The target is a glyoxalase/bleomycin resistance protein/dioxygenase from Methanoregula.

Target sequence: MPNLTHFMIPADDVDRAKRFYAALLNWKIDPVVPSRDPGGIAAMQYHEITTGPVEPGALNTGGLYKRHQKEPILSFVRVEDIEGVVSKVEMLGGKIMMPVSEIPGVGLTAMILDTEGNLIGIWTPIE

Starting nanobody (numbered sequentially, like the target): QVQLVESGGGLVQPGGSLRLSCAASGFSLIHYDVNWYRQVPGQGLEWVTSITFLGYTAYADSVKGRFTVSRDNPKSTVSLQMNSLKPEDTGVYYCMAISALRLGNYHWGQGTQVTVSS

Modelled complex:
Amino acid sequence: MPNLTHFMIPADDVDRAKRFYAALLNWKIDPVVPSRDPGGIAAMQYHEITTGPVEPGALNTGGLYKRHQKEPILSFVRVEDIEGVVSKVEMLGGKIMMPVSEIPGVGLTAMILDTEGNLIGIWTPIE
Amino acid sequence: QVQLVESGGGLVQPGGSLRLSCAASGFSLIHYDVNWYRQVPGQGLEWVTSITFLGYTAYADSVKGRFTVSRDNPKSTVSLQMNSLKPEDTGVYYCMAISALRLGNYHWGQGTQVTVSS
């Protein structure tokens, strides 16, 4: 039975959202700084969120990023057999938005719509 | 192994056109948003245009109507068609790919020089 393992919060103004969540919830929100980042641009696009302490049933890590369009908060489900899961989506009334593909350093990923039109991320870590 | 490489830069007269290419090798751009930035002499990096993994585009006001960004996922490329070039478009153009999942996954190209001069 797969779990949600990551969440992504889009923001039109990342710095404003960072201040809000840090002040309200005391979340730790730090930029992810790649080894090569001309002008510091990538570091401004994505921050890693660390929430409370690690405990059973808690989702402790997420991302805060610059919104590109009107996407909502995104949820990601970690699965063992991504090809098997994605192959059933259309039969069950969903839609495949992005087919299974590899993201280097992350693993295999896909994006689907459920029967209600919600965008859900599916992923399997690097083998 | 995994890299993003710009090409197509060069010297062009005002009013001319160039077509830049941003090519991924060792990975596919299908799950990536791609952004173009430029380093203008004496200034910091300036955002030029973006194309999302779903194909939506956005442009800086200074280039709207003159530049067109497009993607070809089977070829793992993004192209930037630059028309009606002006001297103020001179700079080093970088593409940057960021995963649609984000997860801190970024790729930057090394840049390609565009010079618009009489």

All structures and binding outcomes described here are computed predictions, not measurements.

## Design 1

With Leu101Lys in the binder's CDR3, the target is predicted to be engaged less well than by the reference, meaning the best design so far (here the starting nanobody). Leu101 rests against the target's Phe76, Ile103 and Thr109, whereas the lysine variant cannot be placed reliably. This largely nonpolar patch probably accommodates a charge poorly. The edit is dropped.

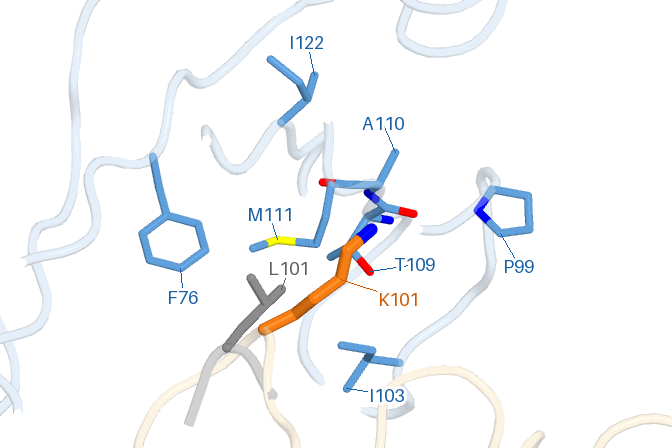
Leu101Lys overlaid on the earlier pose, with the old side chain gray, the new one orange and target residues, including Phe76, Ile103 and Thr109, blue. Dashes in these pictures mark polar contacts in a single prediction; the text goes by what most predictions agree on, which may be fewer bonds.

## Design 2

In the Asp33Gln/Leu101Ile variant, predicted recognition of the target is poorer. Asp33 in CDR1 only grazes the target's His68, while Leu101 occupies the Phe76 patch. Isoleucine stays hydrophobic but branches nearer the backbone, which may spoil the fit. With no dependable pose and two simultaneous edits, the cause is unresolved, and neither edit is kept.

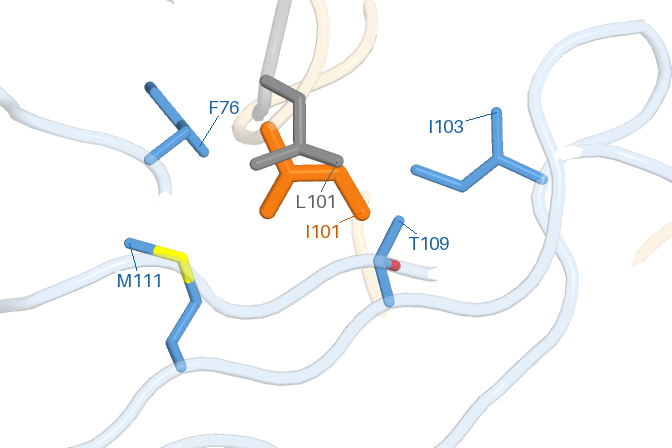
Leu101Ile overlaid on the earlier pose, near target Phe76, Ile103, Thr109 and Met111.

## Design 3

Leu103Ile improves predicted affinity for the target. Both the old and new CDR3 side chains contact the target's His6 and Val106, so the local contacts do not explain the gain. Elsewhere, the binder's Tyr37 acquires a hydrogen bond to target Gln45, while its Asn105 loses contact with target Ile103 and a hydrogen bond to the Pro104 backbone. This design becomes the reference.

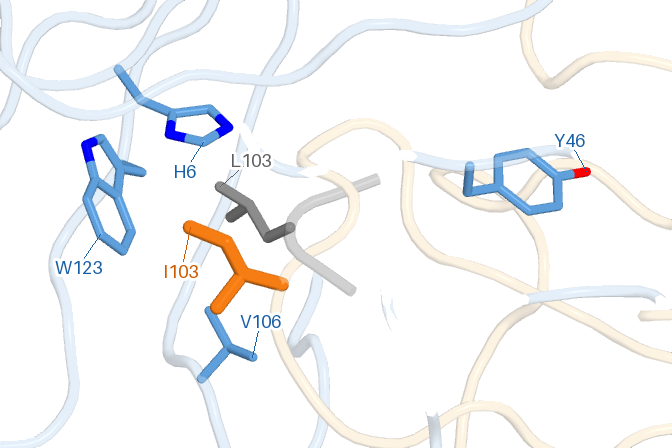
Leu103Ile with target His6, Tyr46, Val106 and Trp123.

## Design 4

Ile30Leu/Ala100Leu is predicted to bind more loosely than the reference. In CDR1, Leu30 retains the target's Met98 and Pro99 and adds Ser101. In CDR3, Ala100 only skims target Met8 and Phe76, whereas Leu100 lies against Phe76 and Met111. However, the binder's Tyr37 loses its hydrogen bond to Gln45, and its Ala58 leaves His68. The added bulk may be accommodated at the expense of contacts elsewhere. The reference is unchanged.

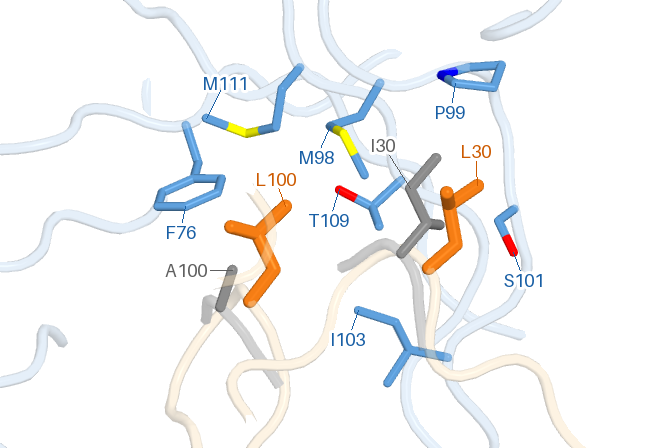
Ile30Leu/Ala100Leu with target Phe76, Met98, Pro99, Ser101 and Met111.

## Design 5

The binder bearing Phe53Leu/Gly104Ser outperforms the reference in predicted binding. In CDR2, Phe53 contacts the target's Leu74, Met98 and Met111, but the smaller leucine only brushes the methionines. In CDR3, Gly104 sits marginally against target Val106, while serine supplies a hydroxyl and hydrogen-bonds to Glu48.

CDR3 appears to resettle: the binder's Ala100 gains a backbone hydrogen bond to target His6, Leu101 reaches Val106, and Arg102 leaves Met8 and Tyr46. Neither edit can be credited alone, and both are carried into the new reference.

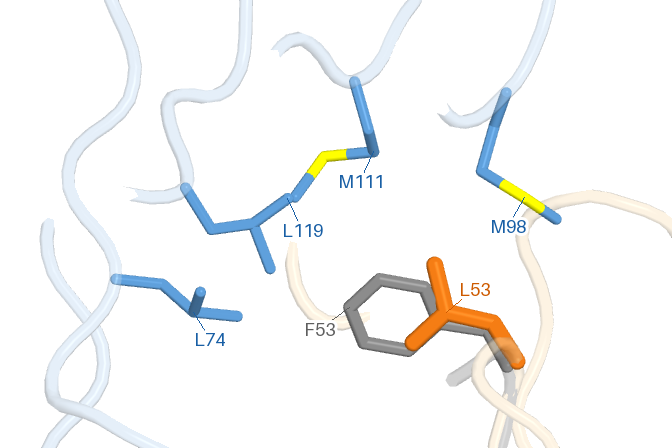
Phe53Leu with target Leu74, Met98, Met111 and Leu119.

## Design 6

With Leu101Ile/Ile103Ala in place, modelled engagement is weaker than for the reference. Leu101 contacts the target's Phe76, Val106 and Trp123. Isoleucine exchanges Val106 for His6, to which its backbone hydrogen-bonds, while the binder's Ala100 loses that bond. The binder's Ile103 now spans target Met8, Val32, His47 and Glu48, of which alanine retains only Val32. Lost packing is a plausible cause, although the edits are not separated. Both are dropped.

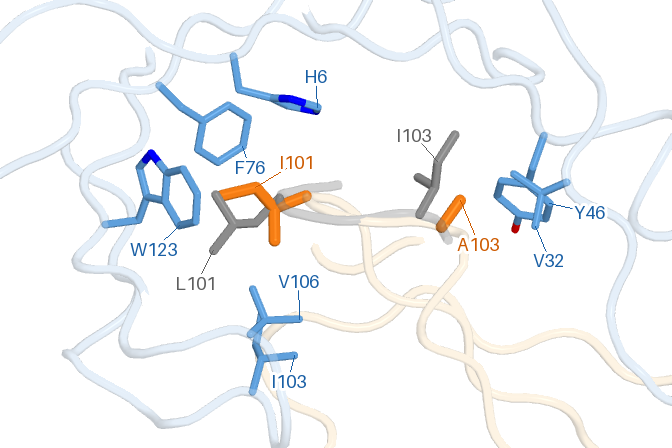
Leu101Ile/Ile103Ala with target His6, Val32, Phe76, Val106 and Trp123.

## Design 7

In the Leu54Ser/Leu101Gly variant, predicted recognition is far poorer, and the binder's position becomes uncertain. Leu54 in CDR2 is only peripherally in contact with the target's Leu119. Glycine at 101 removes the side chain that meets target Phe76, Val106 and Trp123 and makes the loop more flexible, so it is the likelier cause. The reference stands.

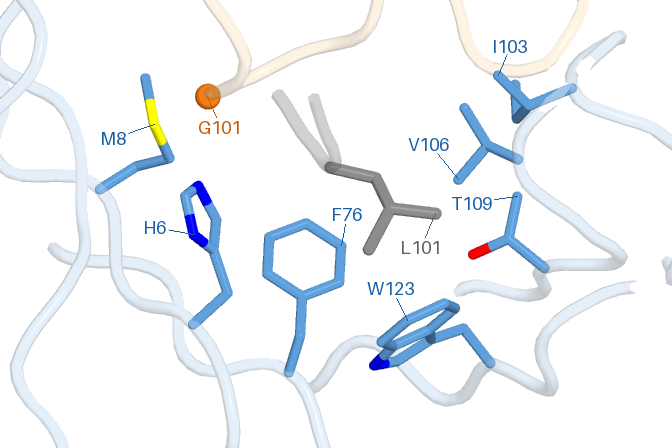
Leu101Gly overlaid on the earlier pose, near target Phe76, Val106 and Trp123.

## Design 8

Ile30Leu/Ala100Leu, applied to the current reference, improves predicted affinity. Leu30 contacts the target's Met98 and Pro99, as isoleucine does. Leu100 preserves the backbone hydrogen bond to target His6 and trades alanine's Phe76 contact for Met8, Tyr65 and Leu74, a surface well suited to a hydrophobic side chain.

The same pair is unfavorable in design 4, so the intervening Phe53Leu/Gly104Ser evidently changes its effect. One possibility is that the smaller residue at binder position 53 frees room near target Leu74. This design becomes the reference.

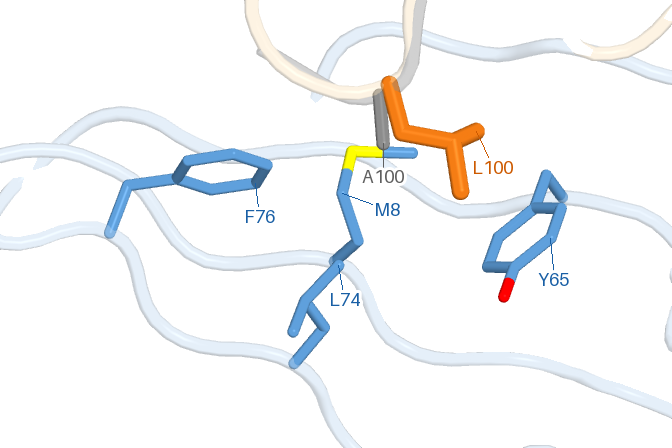
Ala100Leu with target Met8, Tyr65, Leu74 and Phe76.

## Design 9

Ser28Thr is probably indistinguishable from the reference in predicted binding. Either CDR1 residue only grazes the target's Ser101, so the extra methyl group has little to act on. The binder's Tyr106 loses its hydrogen bond to the target's Ser35 backbone without evident cost. Ser28 is retained.

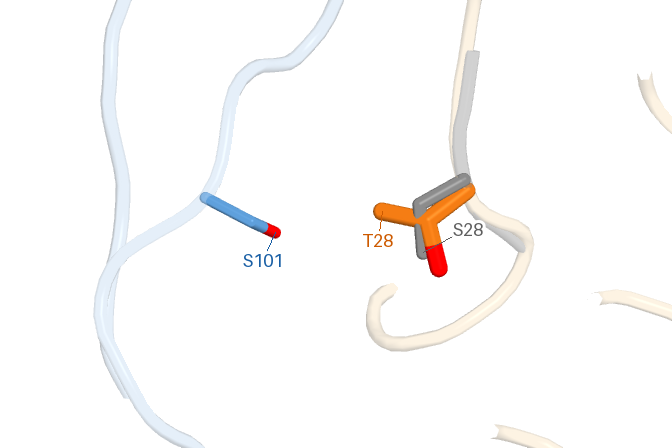
Ser28Thr beside target Ser101.

## Design 10

The binder bearing Leu30Ile is predicted to perform like the reference. Both isomers lie against the target's Met98 and Pro99, suggesting that this nonpolar site is indifferent to branching. Because the reversion is neutral, the gain in design 8 is attributable mainly to Ala100Leu. The reference keeps Leu30.

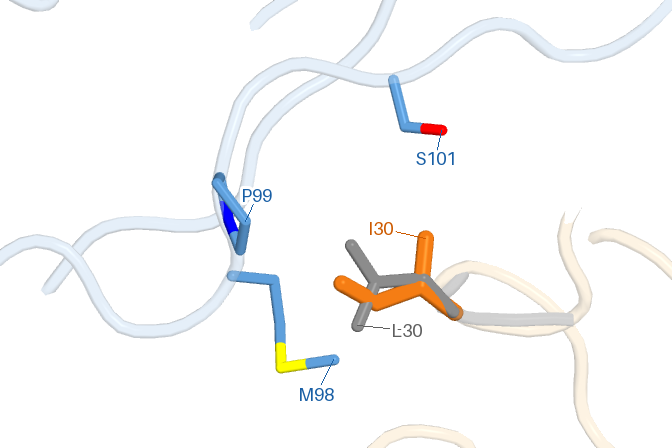
Leu30Ile with target Met98, Pro99 and Ser101.

## Design 11

With His31Phe/Ser99Ile in place, the target is predicted to be engaged far less well, and no reliable pose emerges. His31 in CDR1 contacts the target's Met98, Ser101, Thr109 and Ala110 and hydrogen-bonds to the backbones of Pro99 and Thr109. A phenyl ring cannot make side-chain hydrogen bonds, while isoleucine at CDR3 position 99 may crowd target Ile103, which serine already touches. Either could be responsible, and neither is kept.

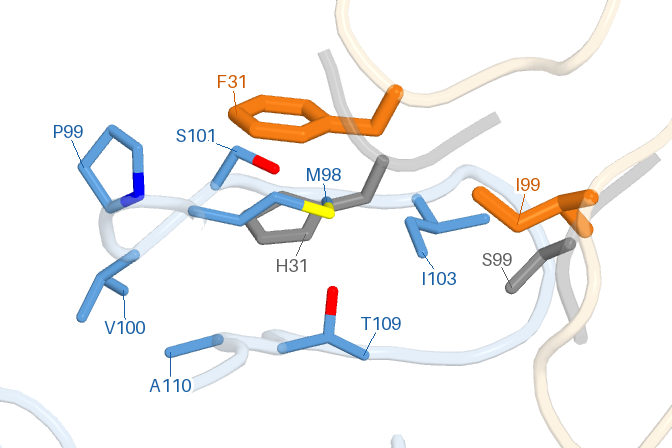
His31Phe/Ser99Ile with target Met98, Pro99, Ser101, Ile103 and Thr109.

## Design 12

In the Ser50Pro variant, predicted recognition is intact. Proline contacts the target's His68 as serine does, suggesting that a compact residue suffices at this CDR2 position without a hydroxyl. The binder's Leu53 gains contact with target Met98, and its Tyr106 loses the hydrogen bond to Ser35. The edit is not carried forward.

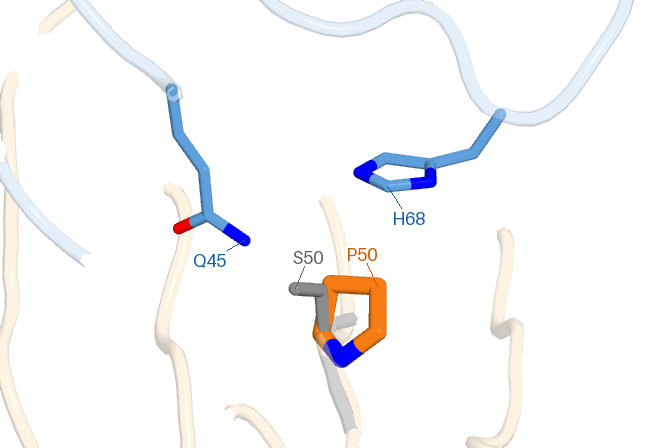
Ser50Pro with target Gln45 and His68.

## Design 13

Ser28Asn/Tyr106Asp maintains predicted affinity. Asn28 turns a marginal contact with the target's Ser101 into a hydrogen bond. In CDR3, aspartate gives up the tyrosine's packing against target Val32 and Pro34, but keeps the hydrogen bond to the Ser35 backbone and adds one to its side chain. The binder's Asn105 and Trp108 also lose contacts, with target Val106 and Pro34 respectively. Polar gains may offset lost packing, and the reference is unchanged.

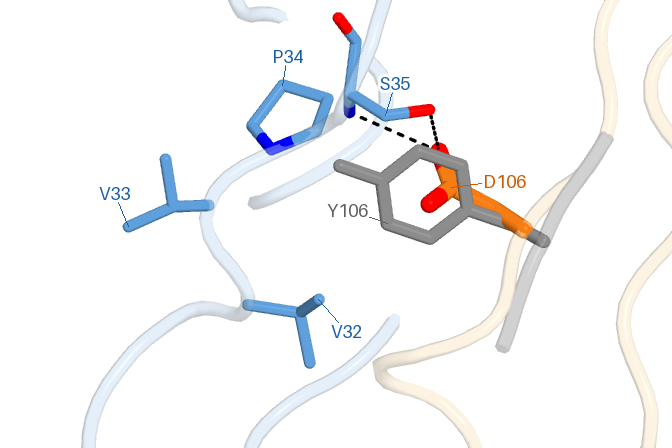
Tyr106Asp with target Val32, Val33, Pro34 and Ser35.

## Design 14

Ser50Lys/Tyr56Arg is predicted to bind far more loosely than the reference. These CDR2 positions face a target loop, with Ser50 against His68 and Tyr56 against Gln69 and Glu71. The variant has no trustworthy pose, so any pairing of arginine with Glu71 is unsupported. Long cationic side chains may be crowded here or repelled by the target's nearby Lys66 and Lys70. Both edits are dropped.

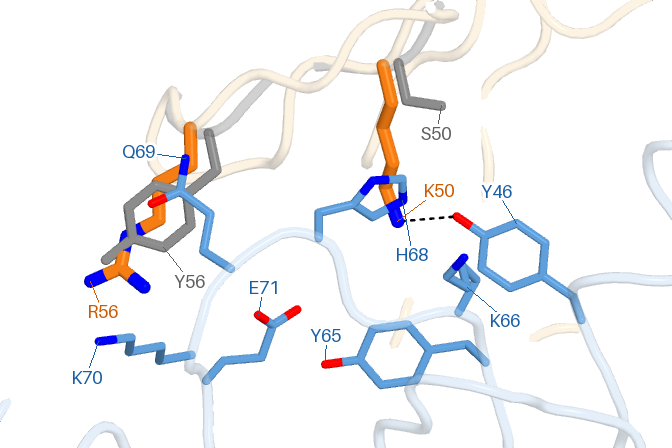
Ser50Lys/Tyr56Arg with target Lys66, His68, Gln69, Lys70 and Glu71.

## Design 15

The binder bearing Tyr56Gly/Leu100Asp falls far short of the reference in predicted binding and cannot be positioned with confidence. Glycine removes the ring that meets the target's Gln69 and Glu71. Aspartate would put a charge against target Met8, Tyr65 and Leu74, probably the larger penalty, although the edits are not tested separately. Neither is kept.

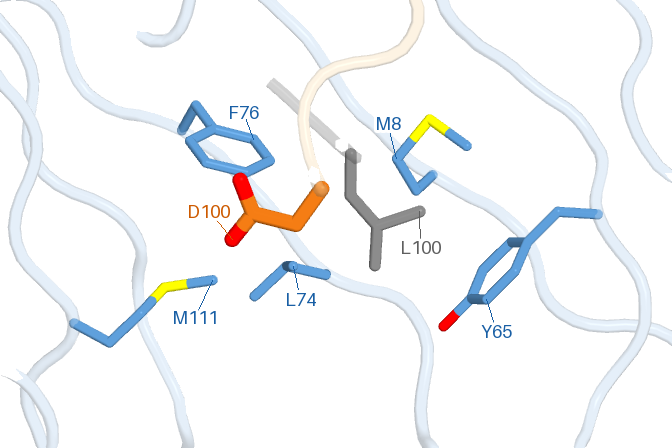
Leu100Asp overlaid on the earlier pose, near target Met8, Tyr65 and Leu74.

## Design 16

With Ser104Val in place, modelled engagement is far weaker than for the reference. Ser104 by now only skims the target's Val32 and Glu48, and valine makes fuller contact with Val32. Yet the binder's Trp47, Thr52 and Tyr56 lose target Gln45, His68 and Glu71 respectively, while Leu30 and Leu45 gain contacts. Since glycine and serine are both accommodated at 104, a branched residue may distort CDR3 and shift the binder. Serine is retained.

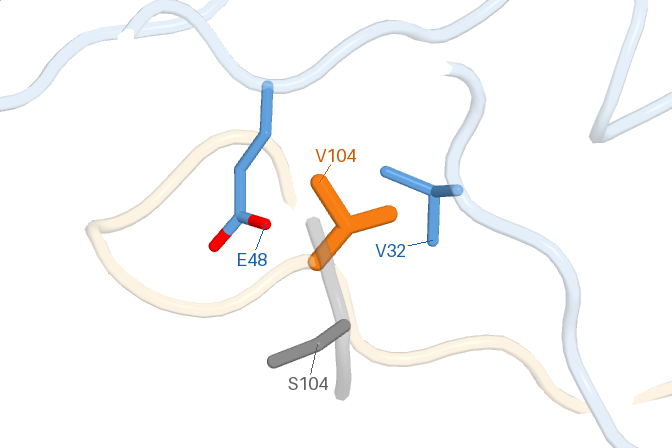
Ser104Val with target Val32 and Glu48.

## Design 17

In the Tyr56Val variant, predicted recognition is about the same. Valine keeps the tyrosine's contact with the target's Gln69 and exchanges Glu71 for His68. The binder's Thr57 loses its backbone hydrogen bond to Gln69, with little apparent effect. The aromatic ring thus seems dispensable, which is consistent with the partner edits driving the losses in designs 14 and 15. The reference stands.

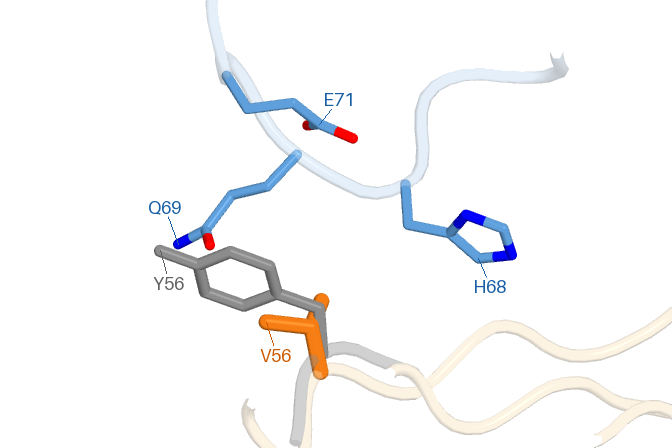
Tyr56Val with target His68, Gln69 and Glu71.

## Design 18

Asn35Gly/Leu100Gly greatly worsens predicted affinity. Asn35 in CDR1 hydrogen-bonds to the target's Tyr46, whereas glycine makes no stable contact. Gly100 retains the backbone hydrogen bond to target His6 but loses Met8, Tyr65 and Leu74. The binder's Tyr37 also loses its bond to Gln45. The result fits a preference for hydrophobic bulk at 100, though the Asn35 edit may contribute. Both are dropped.

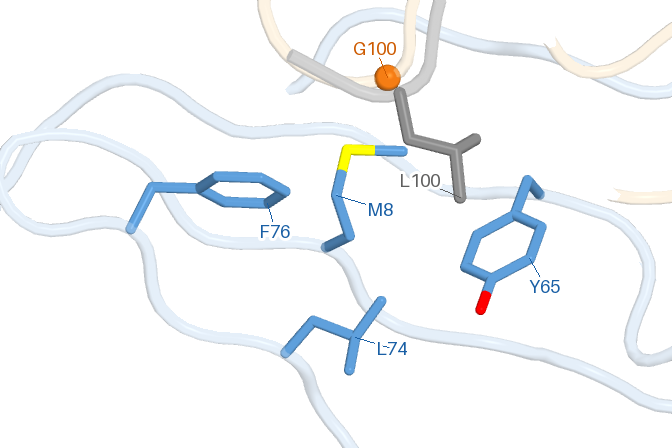
Leu100Gly with target Met8, Tyr65, Leu74 and Phe76.

## Final design and interface preferences

Design 8 is the best overall, carrying Ile30Leu/Phe53Leu/Ala100Leu/Leu103Ile/Gly104Ser. It is predicted to bind far better than the starting nanobody, with moderate confidence in the modelled interface.

Final sequence: QVQLVESGGGLVQPGGSLRLSCAASGFSLLHYDVNWYRQVPGQGLEWVTSITLLGYTAYADSVKGRFTVSRDNPKSTVSLQMNSLKPEDTGVYYCMAISLLRISNYHWGQGTQVTVSS

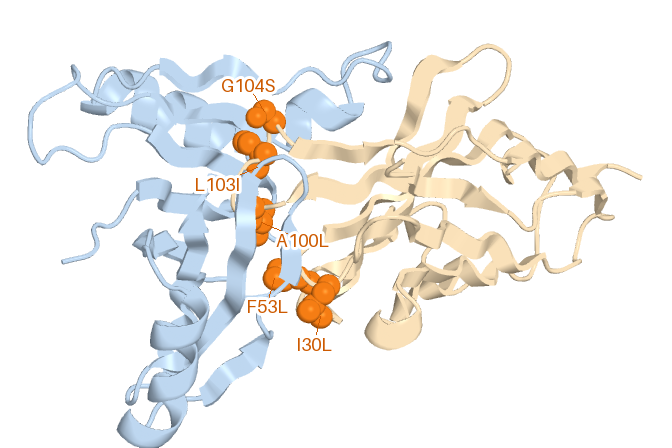
The final complex, with the target pale blue, the binder pale orange and side chains that differ from the start as orange spheres.

The predictions favor a hydrophobic CDR3 set against the target's strands. Binder Leu100 covers target Met8, Tyr65 and Leu74, although its benefit appears only with Leu53 and Ser104 present. Binder Leu101 meets target Phe76, Val106 and Trp123, and every design replacing it fares worse. Isoleucine is preferred to leucine at binder position 103, where it ultimately contacts target Met8, Val32 and Tyr46 to Glu48. Position 104 favors a small, unbranched residue such as serine.

In CDR1, the predictions support keeping His31 and Asn35, which hydrogen-bond to the target's Pro99/Thr109 backbone and to Tyr46 respectively, though neither is edited alone. The periphery is more permissive: binder position 30 accepts leucine or isoleucine, 50 serine or proline, and 56 tyrosine or valine, while 28 and 106 tolerate the polar replacements tried.

The predictions disfavor lysine at 101 and valine at 104. On the weaker evidence of paired edits, they also disfavor aspartate at 100, glycine at 100 or 101, alanine at 103, bulky hydrophobes at 31 and 99 together, and long cationic residues at 50 and 56 together.